The target was a tRNA-uridine aminocarboxypropyltransferase from Pseudobdellovibrionaceae.

Target sequence: MNQPFSRKRKTINPCPTCFLHRQRCICDSIPKLDLKTRLSLIIHAKEMKRTTNTGRLALQALTNSQMIVRGSTTERVDLSSLLDPNYETYVLFPSDDALNLEDLQPQKPVQLIVSDGNWRQASKLNTRHPELGHLPRVKIGAANTAKYHLRKEHFSEGLSTLEAIALAFRIVEGEAVGDSLLALYHKKLTATLEGRGVNLEK

Starting minibinder: HQERRELEEELAILYEEFRELEEIIDMVEDGKGGDPRVRAFLERNGISDDEDVLDELREELEIIRMMIALKSYILAAQ

Structure prediction before any mutation:
């Protein structure tokens, strides 16, 4: 194993915005993207302090975005903001019955609901919240994921949240927007790995 | 050609590590944290029961995702 897992290098007192070590902070590199497409990120409360979380970084870049926190012990999650009729609302979820995002011809601005967490937890969310269960699902087409992941049959459920958002926004808002988000993701992963002692340079 | 092959070999190892860790996380989420395979994995990686085990495992999974993404990006940029 040439890259041992190290639990000892967690970031102490991280930047409150990008959650990196303060010496590796990337906040000056976060783009500000004012877009018609809305991102609605559903995030588990335990992810709110995880320094490797990438989905929250998308919220910093996308001004038309919102966060819905779930997984507190006793509460109903208020999902009413997801039912805005001014948007065509889709859940980004790579199920077999999902439409390819590339094929949409929306009549209104798009809202993308993204659940931060693994796909099993996203599936349980659909079961618990019938109002989400009736929303159409979209996925990123295989050609667009293959562009960045050569072994996709082993990794189809493994995209980081920001990576998935970037690829989706590349489709719905265009290459310049998506590439700005991918560049942000790349800065986050590089800074995170360097903070963990992974040597990325020769 | 040699550099590309080395990256592909590194990715194969990372994909195997990713798949193993996903299975461990799934087992812990399903209440099977006592399974010998899970216990061996936690011991091998220095994860004690006095930590939030799922939080630690999910953090490591994200690190593996990031390494896979970095190496995949390098290959795609060829």
């Amino acid at each position: 194993m040439n890259q041992p897992f190290s639990r000892k290098r967690k970031t102490i007192n991280p930047c409150p915005t990008c959650f990196l070590h303060r010496q590796r902070c990337i906040c000056d590199s976060i783009p500000k993207l004012d877009l018609k497409t809305r991102l609605s990120l559903i995030i588990h409360a335990k992810e709110m302090k995880r320094t490797t979380n990438t989905g929250r970084l998308a919220l910093q870049a996308l001004t038309n975005s919102q966060m819905i926190v779930r997984g507190s012990t006793t509460e109903r999650v208020d999902l009413s903001s997801l039912l805005d009729p001014n948007y065509e609302t889709y859940v980004l979820f790579p199920s077999d019955d999902a439409l390819n995002l590339e094929d949409l011809q929306p009549q209104k601005p798009v809202q993308l609901i993204v659940s931060d967490g693994n796909w099993r937890q996203a599936s349980k969310l659909n079961t618990r919240h019938p109002e989400l269960g009736h929303l159409p699902r979209v996925k990123i087409g295989a050609a667009n994921t293959a562009k960045y992941h050569l072994r996709k049959e082993h990794f189809s459920e493994g995209l980081s949240t920001l990576e998935a958002i970037a690829l989706a926004f590349r489709i719905v808002e265009g290459e310049a927007v998506g590439d700005s988000l991918l560049a942000l993701y790349h800065k986050k992963l590089t800074a995170t790995l360097e903070g963990r002692g992974v040597n990325l340079e020769k | 050609h040699q550099e590309r092959r080395e990256l592909e070999e590194e990715l194969a190892i990372l994909y195997e590590e990713f798949r193993e860790l996903e299975e461990i996380i799934d087992m812990v989420e399903d209440g099977k944290g006592g399974d010998p395979r899970v216990r061996a994995f936690l011991e091998r990686n220095g994860i004690s029961d006095d930590e939030d085990v799922l939080d630690e495992l999910r953090e490591e999974l994200e690190i593996i995702r990031m390494m896979i993404a970095l190496k995949s990006y390098i290959l795609a940029a060829q």

All structures and binding effects described here were computational predictions, and none was measured experimentally.

## Step 1: E62L

Binder E62, in helix 3, rested against target T52 and hydrogen-bonded to S160. E62L was predicted to be a large regression from the parent, here the starting design, and was discarded. The leucine contacted target E157 instead, and the binder shifted, losing the contact between its I63 and target T52. This site probably needed a polar side chain able to form a hydrogen bond.

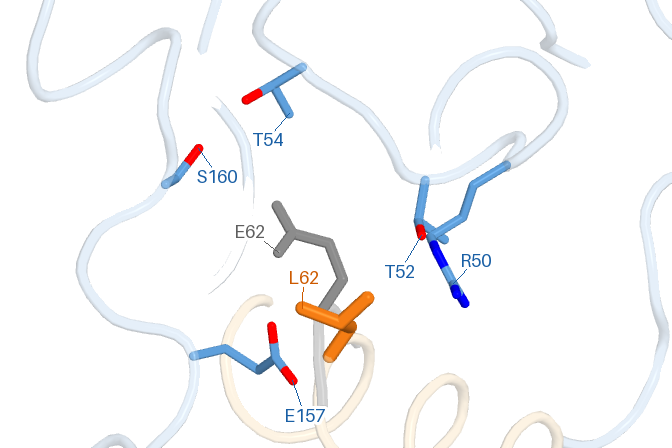
E62L near target R50, T52, E157 and S160, with the old side chain in gray, the new one in orange and target residues in blue. Throughout, dashed lines are the polar contacts of just the one model drawn; a bond that most other predictions lack is treated as absent in the text.

## Step 2: D52I and I63Y

Binder D52, in a loop, formed a salt bridge with target K46, while I63 in helix 3 lay against target T52 and R196. Together, D52I and I63Y reduced predicted affinity and were dropped. I52 found no stable partner, and Y63 retained only R196. The salt bridges from binder E59 to target R196 and binder E60 to target R7 also disappeared. Lost charge pairing may explain the decline, although the mutations could not be separated.

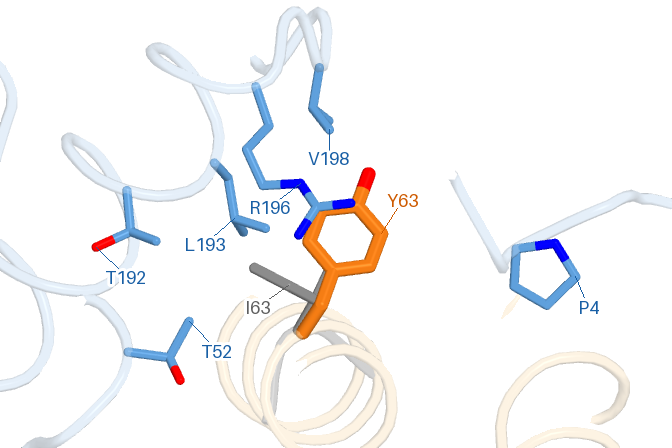
I63Y beside target T52, T192, L193 and R196.

## Step 3: K71H

Binder K71, in helix 3, had no persistent contact with the target. The computed effect of K71H on binding was essentially null, and the parent was retained. The histidine only grazed target K202, suggesting that this position was peripheral to the interface.

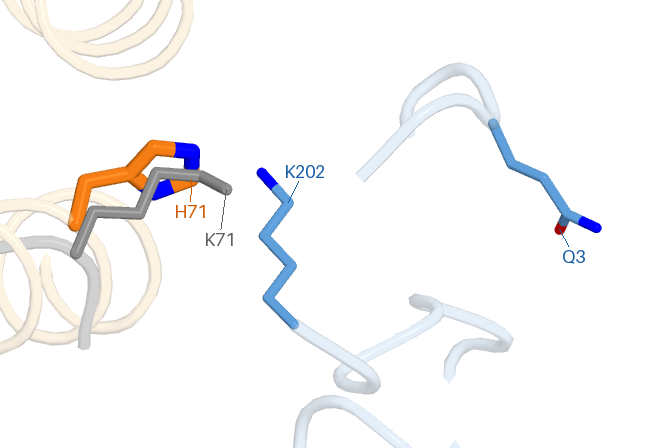
K71H with target Q3 and K202.

## Step 4: E59R

Binder E59, in helix 3, lay against target K10 and T52 and formed a salt bridge with R196. The E59R variant was predicted to engage the target far less strongly than the parent and was rejected. Its binding arrangement could not be modelled reliably, so no new contacts could be assigned. Replacing a carboxylate with a positive group between target K10 and R196 probably turned attraction into repulsion.

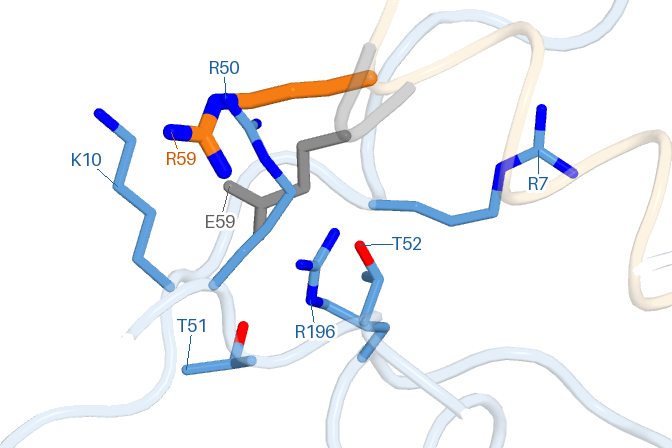
E59R among target K10, R50, T52 and R196.

## Step 5: I63Y and S72L

I63Y was next paired with S72L, also in helix 3. In the parent, I63 touched target T52 and R196, and S72 touched target H149. The variant was a worse predicted binder than the parent and was not kept. Y63 added target T192 to its contacts, L72 moved to target L150, and binder L70 exchanged target L189 for L193. Both variants containing Y63 had lost ground, hinting that the ring was too bulky, though neither isolated it.

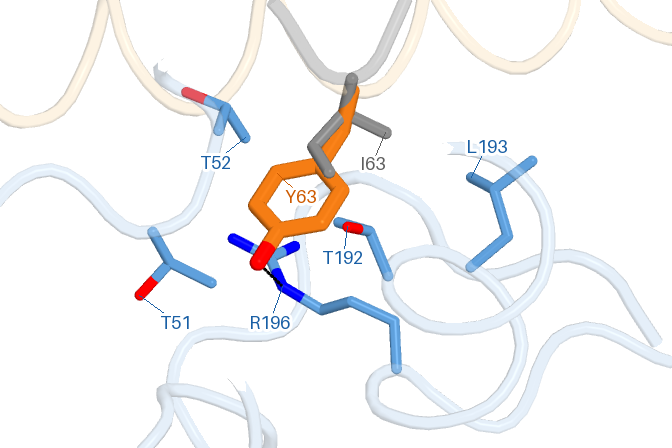
I63Y against target T52, T192, L193 and R196.

## Step 6: Y15F

Binder Y15, in helix 1, leaned on target R151 and F155. Y15F was predicted to give a roughly equivalent binder, so the parent stayed in place. The phenylalanine contacted target H154 instead, and binder S72 lost target H149. The hydroxyl group and the ring's exact partners appeared to matter little.

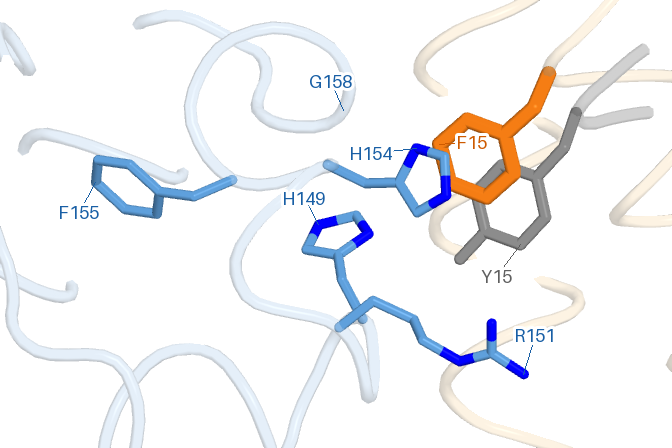
Y15F near target R151, H154 and F155.

## Step 7: L14M

Binder L14, in helix 1, made no lasting target contact. L14M brought little predicted change from the parent and was not adopted. The methionine also stayed clear of the target, which probably explained why this exchange of hydrophobic side chains had so little effect.

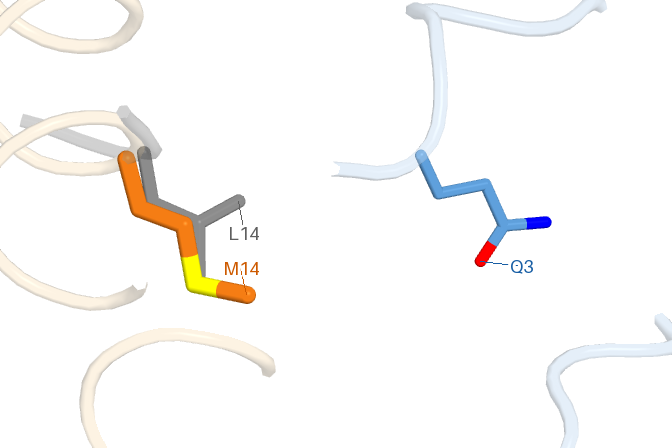
L14M with target Q3.

## Step 8: R58M

Binder R58, in helix 3, sat close to the similarly charged target R50. R58M enhanced predicted affinity, and the variant became the new parent. The methionine packed against target R50, N118 and Q121. It probably relieved repulsion while supplying a flexible, uncharged chain that could lie along these polar side chains. The gain came despite the loss of a backbone hydrogen bond between binder D55 and target R50.

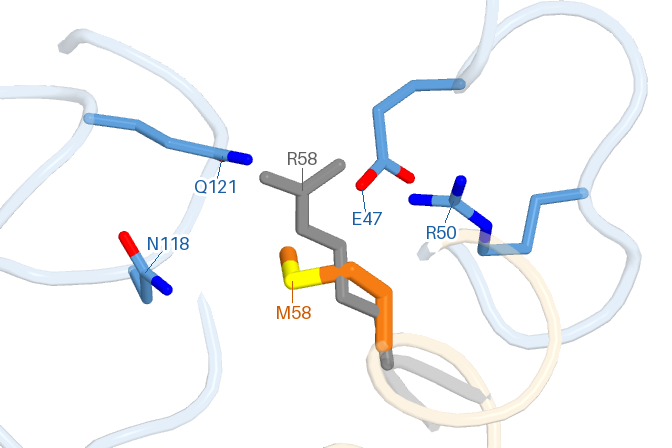
R58M among target E47, R50, N118 and Q121.

## Step 9: M66N and S72T

In helix 3, binder M66 covered target L189, T192 and L193, and S72 touched target H149. The predicted effect of M66N with S72T was strongly unfavorable, and the R58M parent was retained. N66 still reached both leucines but lost T192, while T72 had no stable contact. The hydrogen bond from binder E62 to target S160 was also lost. A short polar amide on a hydrophobic patch was the likelier cause, but S72T may have contributed.

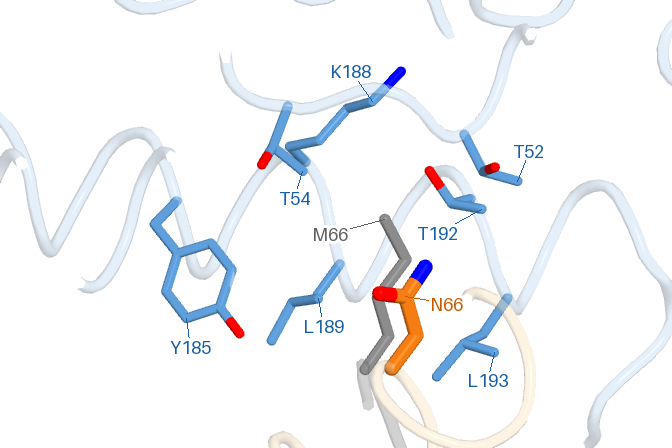
M66N facing target L189, T192 and L193.

## Step 10: E17L and I68S

Binder E17, in helix 1, had no regular partner, whereas I68 in helix 3 rested on target F155. The E17L/I68S variant was modelled to engage the target about as strongly as the parent and was set aside. L17 reached target P4 and F5, while S68 lost F155 and only brushed H149. A hydrophobic gain may have offset a hydrophobic loss, or both may have been minor.

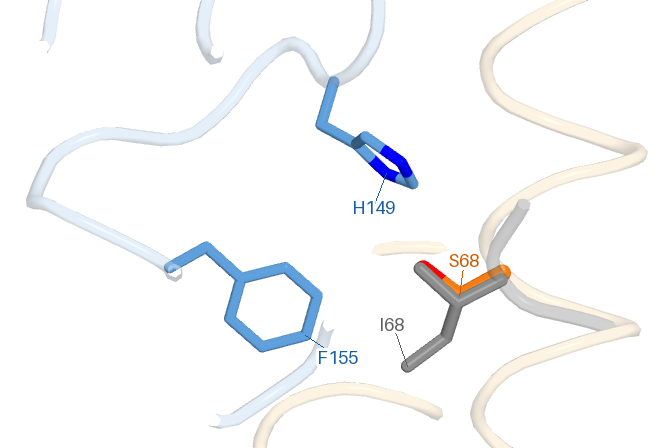
I68S near target H149 and F155.

## Step 11: E60D and M66G

Both mutations fell in helix 3, where binder E60 formed a salt bridge with target R7 and M66 lay over target L189, T192 and L193. The variant was a far worse predicted binder than the parent and was discarded. D60 preserved the salt bridge and touched target F5, but G66 made only marginal contact with L189. As in step 9, the evidence pointed to lost hydrophobic packing at position 66, without isolating it. Glycine may also have destabilized the helix.

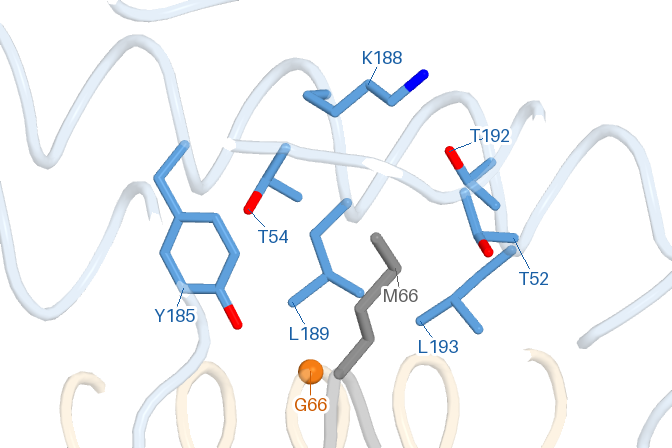
M66G opposite target L189, T192 and L193.

## Step 12: E59N and I63E

In the parent, binder E59 formed salt bridges with target K10 and R196, and I63, one helical turn away, packed against target T52, L193 and R196. E59N with I63E was predicted to impair binding severely and was rejected. N59 touched target R50 and hydrogen-bonded to T52, while E63 took over the salt bridge to R196. Moving the charge apparently could not compensate for losing both the K10 pairing and the isoleucine's nonpolar contacts.

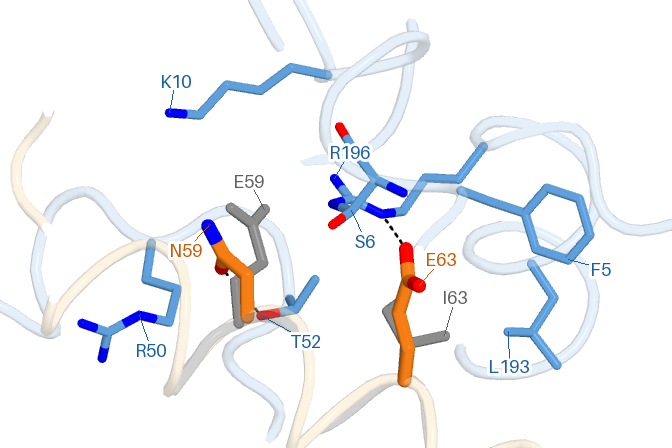
E59N and I63E near target K10, R50, T52, L193 and R196.

## Step 13: E22L and E62D

Binder E22, in helix 1, lacked a steady target contact, and E62 in helix 3 touched target T52 and hydrogen-bonded to S160. E22L with E62D was a predicted improvement on the parent, and both mutations were carried forward alongside R58M. L22 packed against target E157, while D62 hydrogen-bonded to target T52 despite lying near the negatively charged E47. New salt bridges joined binder D30 to target K124 and binder E56 to target K8.

Unlike leucine in step 1, aspartate preserved hydrogen bonding at position 62, and E22L may have added useful packing while removing a negative charge near target E157. Neither mutation could be credited alone.

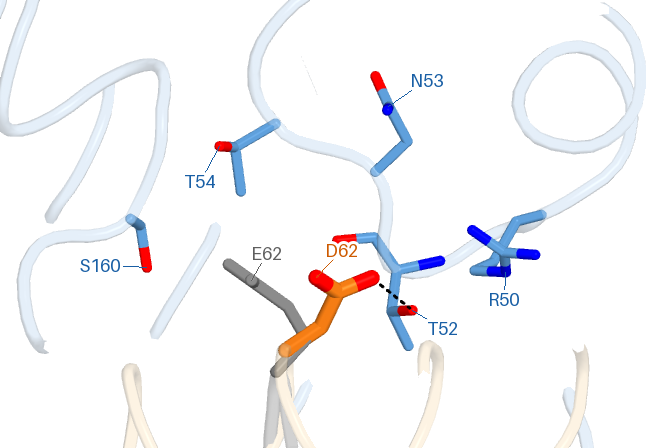
E62D beside target T52, N53, T54 and S160.

## Step 14: S48P and E56D

Binder S48, in a loop, had no stable target contact, while E56 in helix 3 formed salt bridges with target K8 and K10. S48P with E56D was approximately neutral for predicted affinity and was not adopted. P48 lay against target F5 and R7, and D56 touched F5 and paired with R7 and K10. These gains may have been balanced by the loss of hydrogen bonds from binder R65 to the target backbone at G117 and L159.

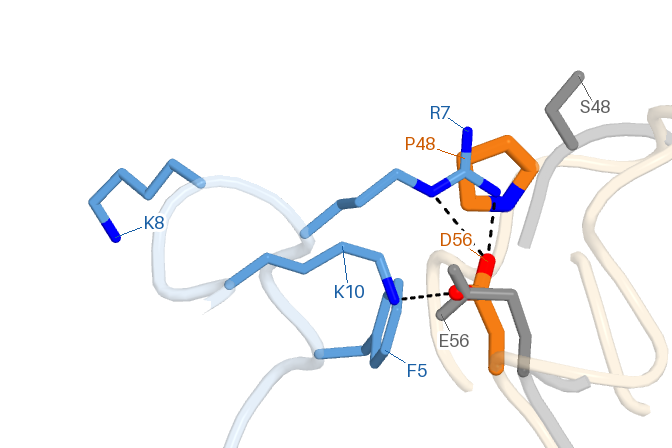
E56D and S48P with target F5, R7, K8 and K10.

## Step 15: R65K and L70Y

In helix 3, binder R65 hydrogen-bonded to the target backbone at G117, E157 and L159, and L70 rested on target L189. The computed effect of R65K with L70Y was close to null, leaving the parent unchanged. K65 remained against target G158 and L159 but lost the hydrogen bonds. Y70 kept L189 and reached target L200, hydrogen-bonding to its backbone. The tyrosine may have compensated for the lysine, so the result did not establish that R65 was dispensable.

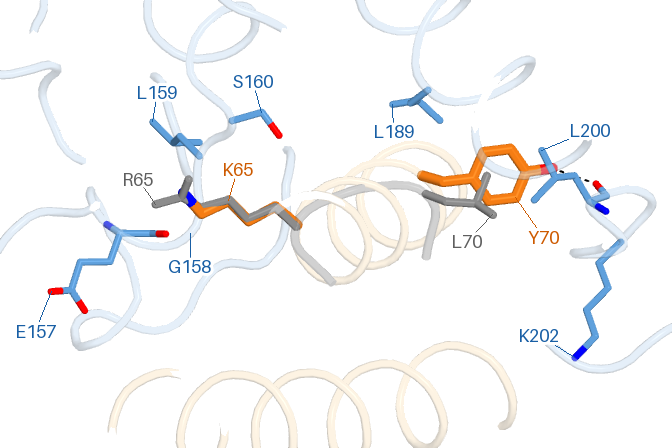
R65K and L70Y near target E157, G158, L159, L189 and L200.

## Step 16: F18L and S72L

Binder F18, in helix 1, lay against target E157 and G158, while S72 in helix 3 only skimmed target Y148 and H149. The F18L/S72L variant was predicted to engage the target about as strongly as the parent and was not kept. L18 retained E157, and L72 made faint contacts with target H149 and L150. Both positions appeared to tolerate leucine, adding some support to Y63 as the liability in step 5.

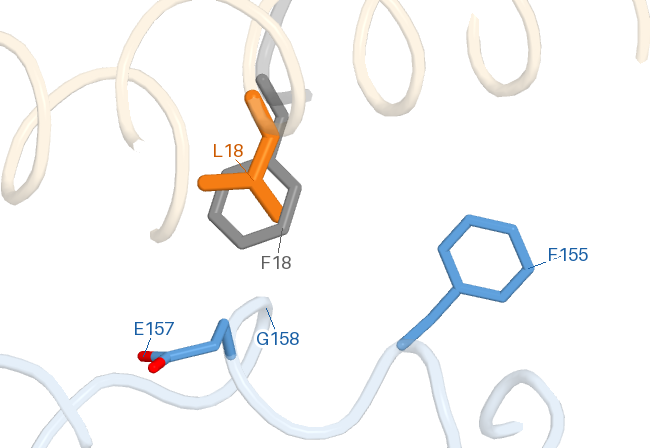
F18L beside target F155, E157 and G158.

## Final design and interface requirements

The best design was the step 13 variant, carrying E22L, R58M and E62D. It was predicted to bind far better than the starting design, with a confidently modelled interface.

Final sequence: HQERRELEEELAILYEEFRELLEIIDMVEDGKGGDPRVRAFLERNGISDDEDVLDELMEELDIIRMMIALKSYILAAQ

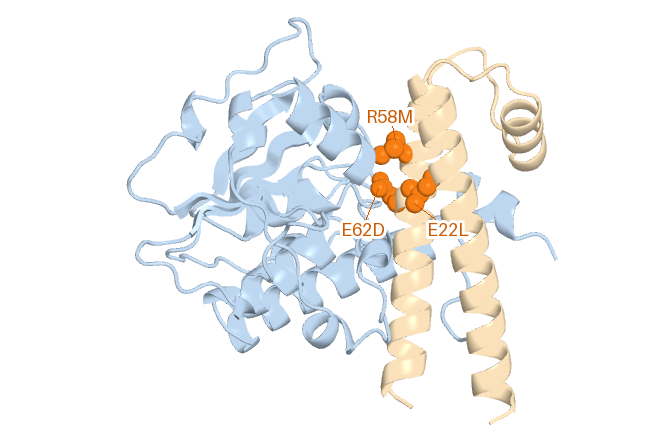
The final complex, with the target in pale blue, the binder in pale orange and the side chains that differ from the start as orange spheres.

The predictions favored an interface centred on binder helix 3, with acidic side chains facing the target's basic cluster. Binder E59, paired with target K10 and R196, had the clearest support, and binder D55, E56 and E60 complemented target R50, K8, K10 and R7. Position 58 favored uncharged methionine over arginine beside target R50. Position 62 favored a hydrogen-bonding carboxylate near target T52.

Further along the helix, the predictions favored hydrophobic I63 and M66 against the target surface formed by L189, T192, L193 and R196, although this evidence came from paired mutations. Binder R65 anchored to the target backbone in the final model, and helix 1 added L22 against target E157 and acidic E29 and D30 beside target K124. Binder positions 14, 15, 18, 71 and 72 appeared more permissive.

The predictions argued against positive charge at binder positions 58 and 59 and against leucine at 62. More tentatively, they disfavored tyrosine or glutamate at 63 and small or polar residues at 66.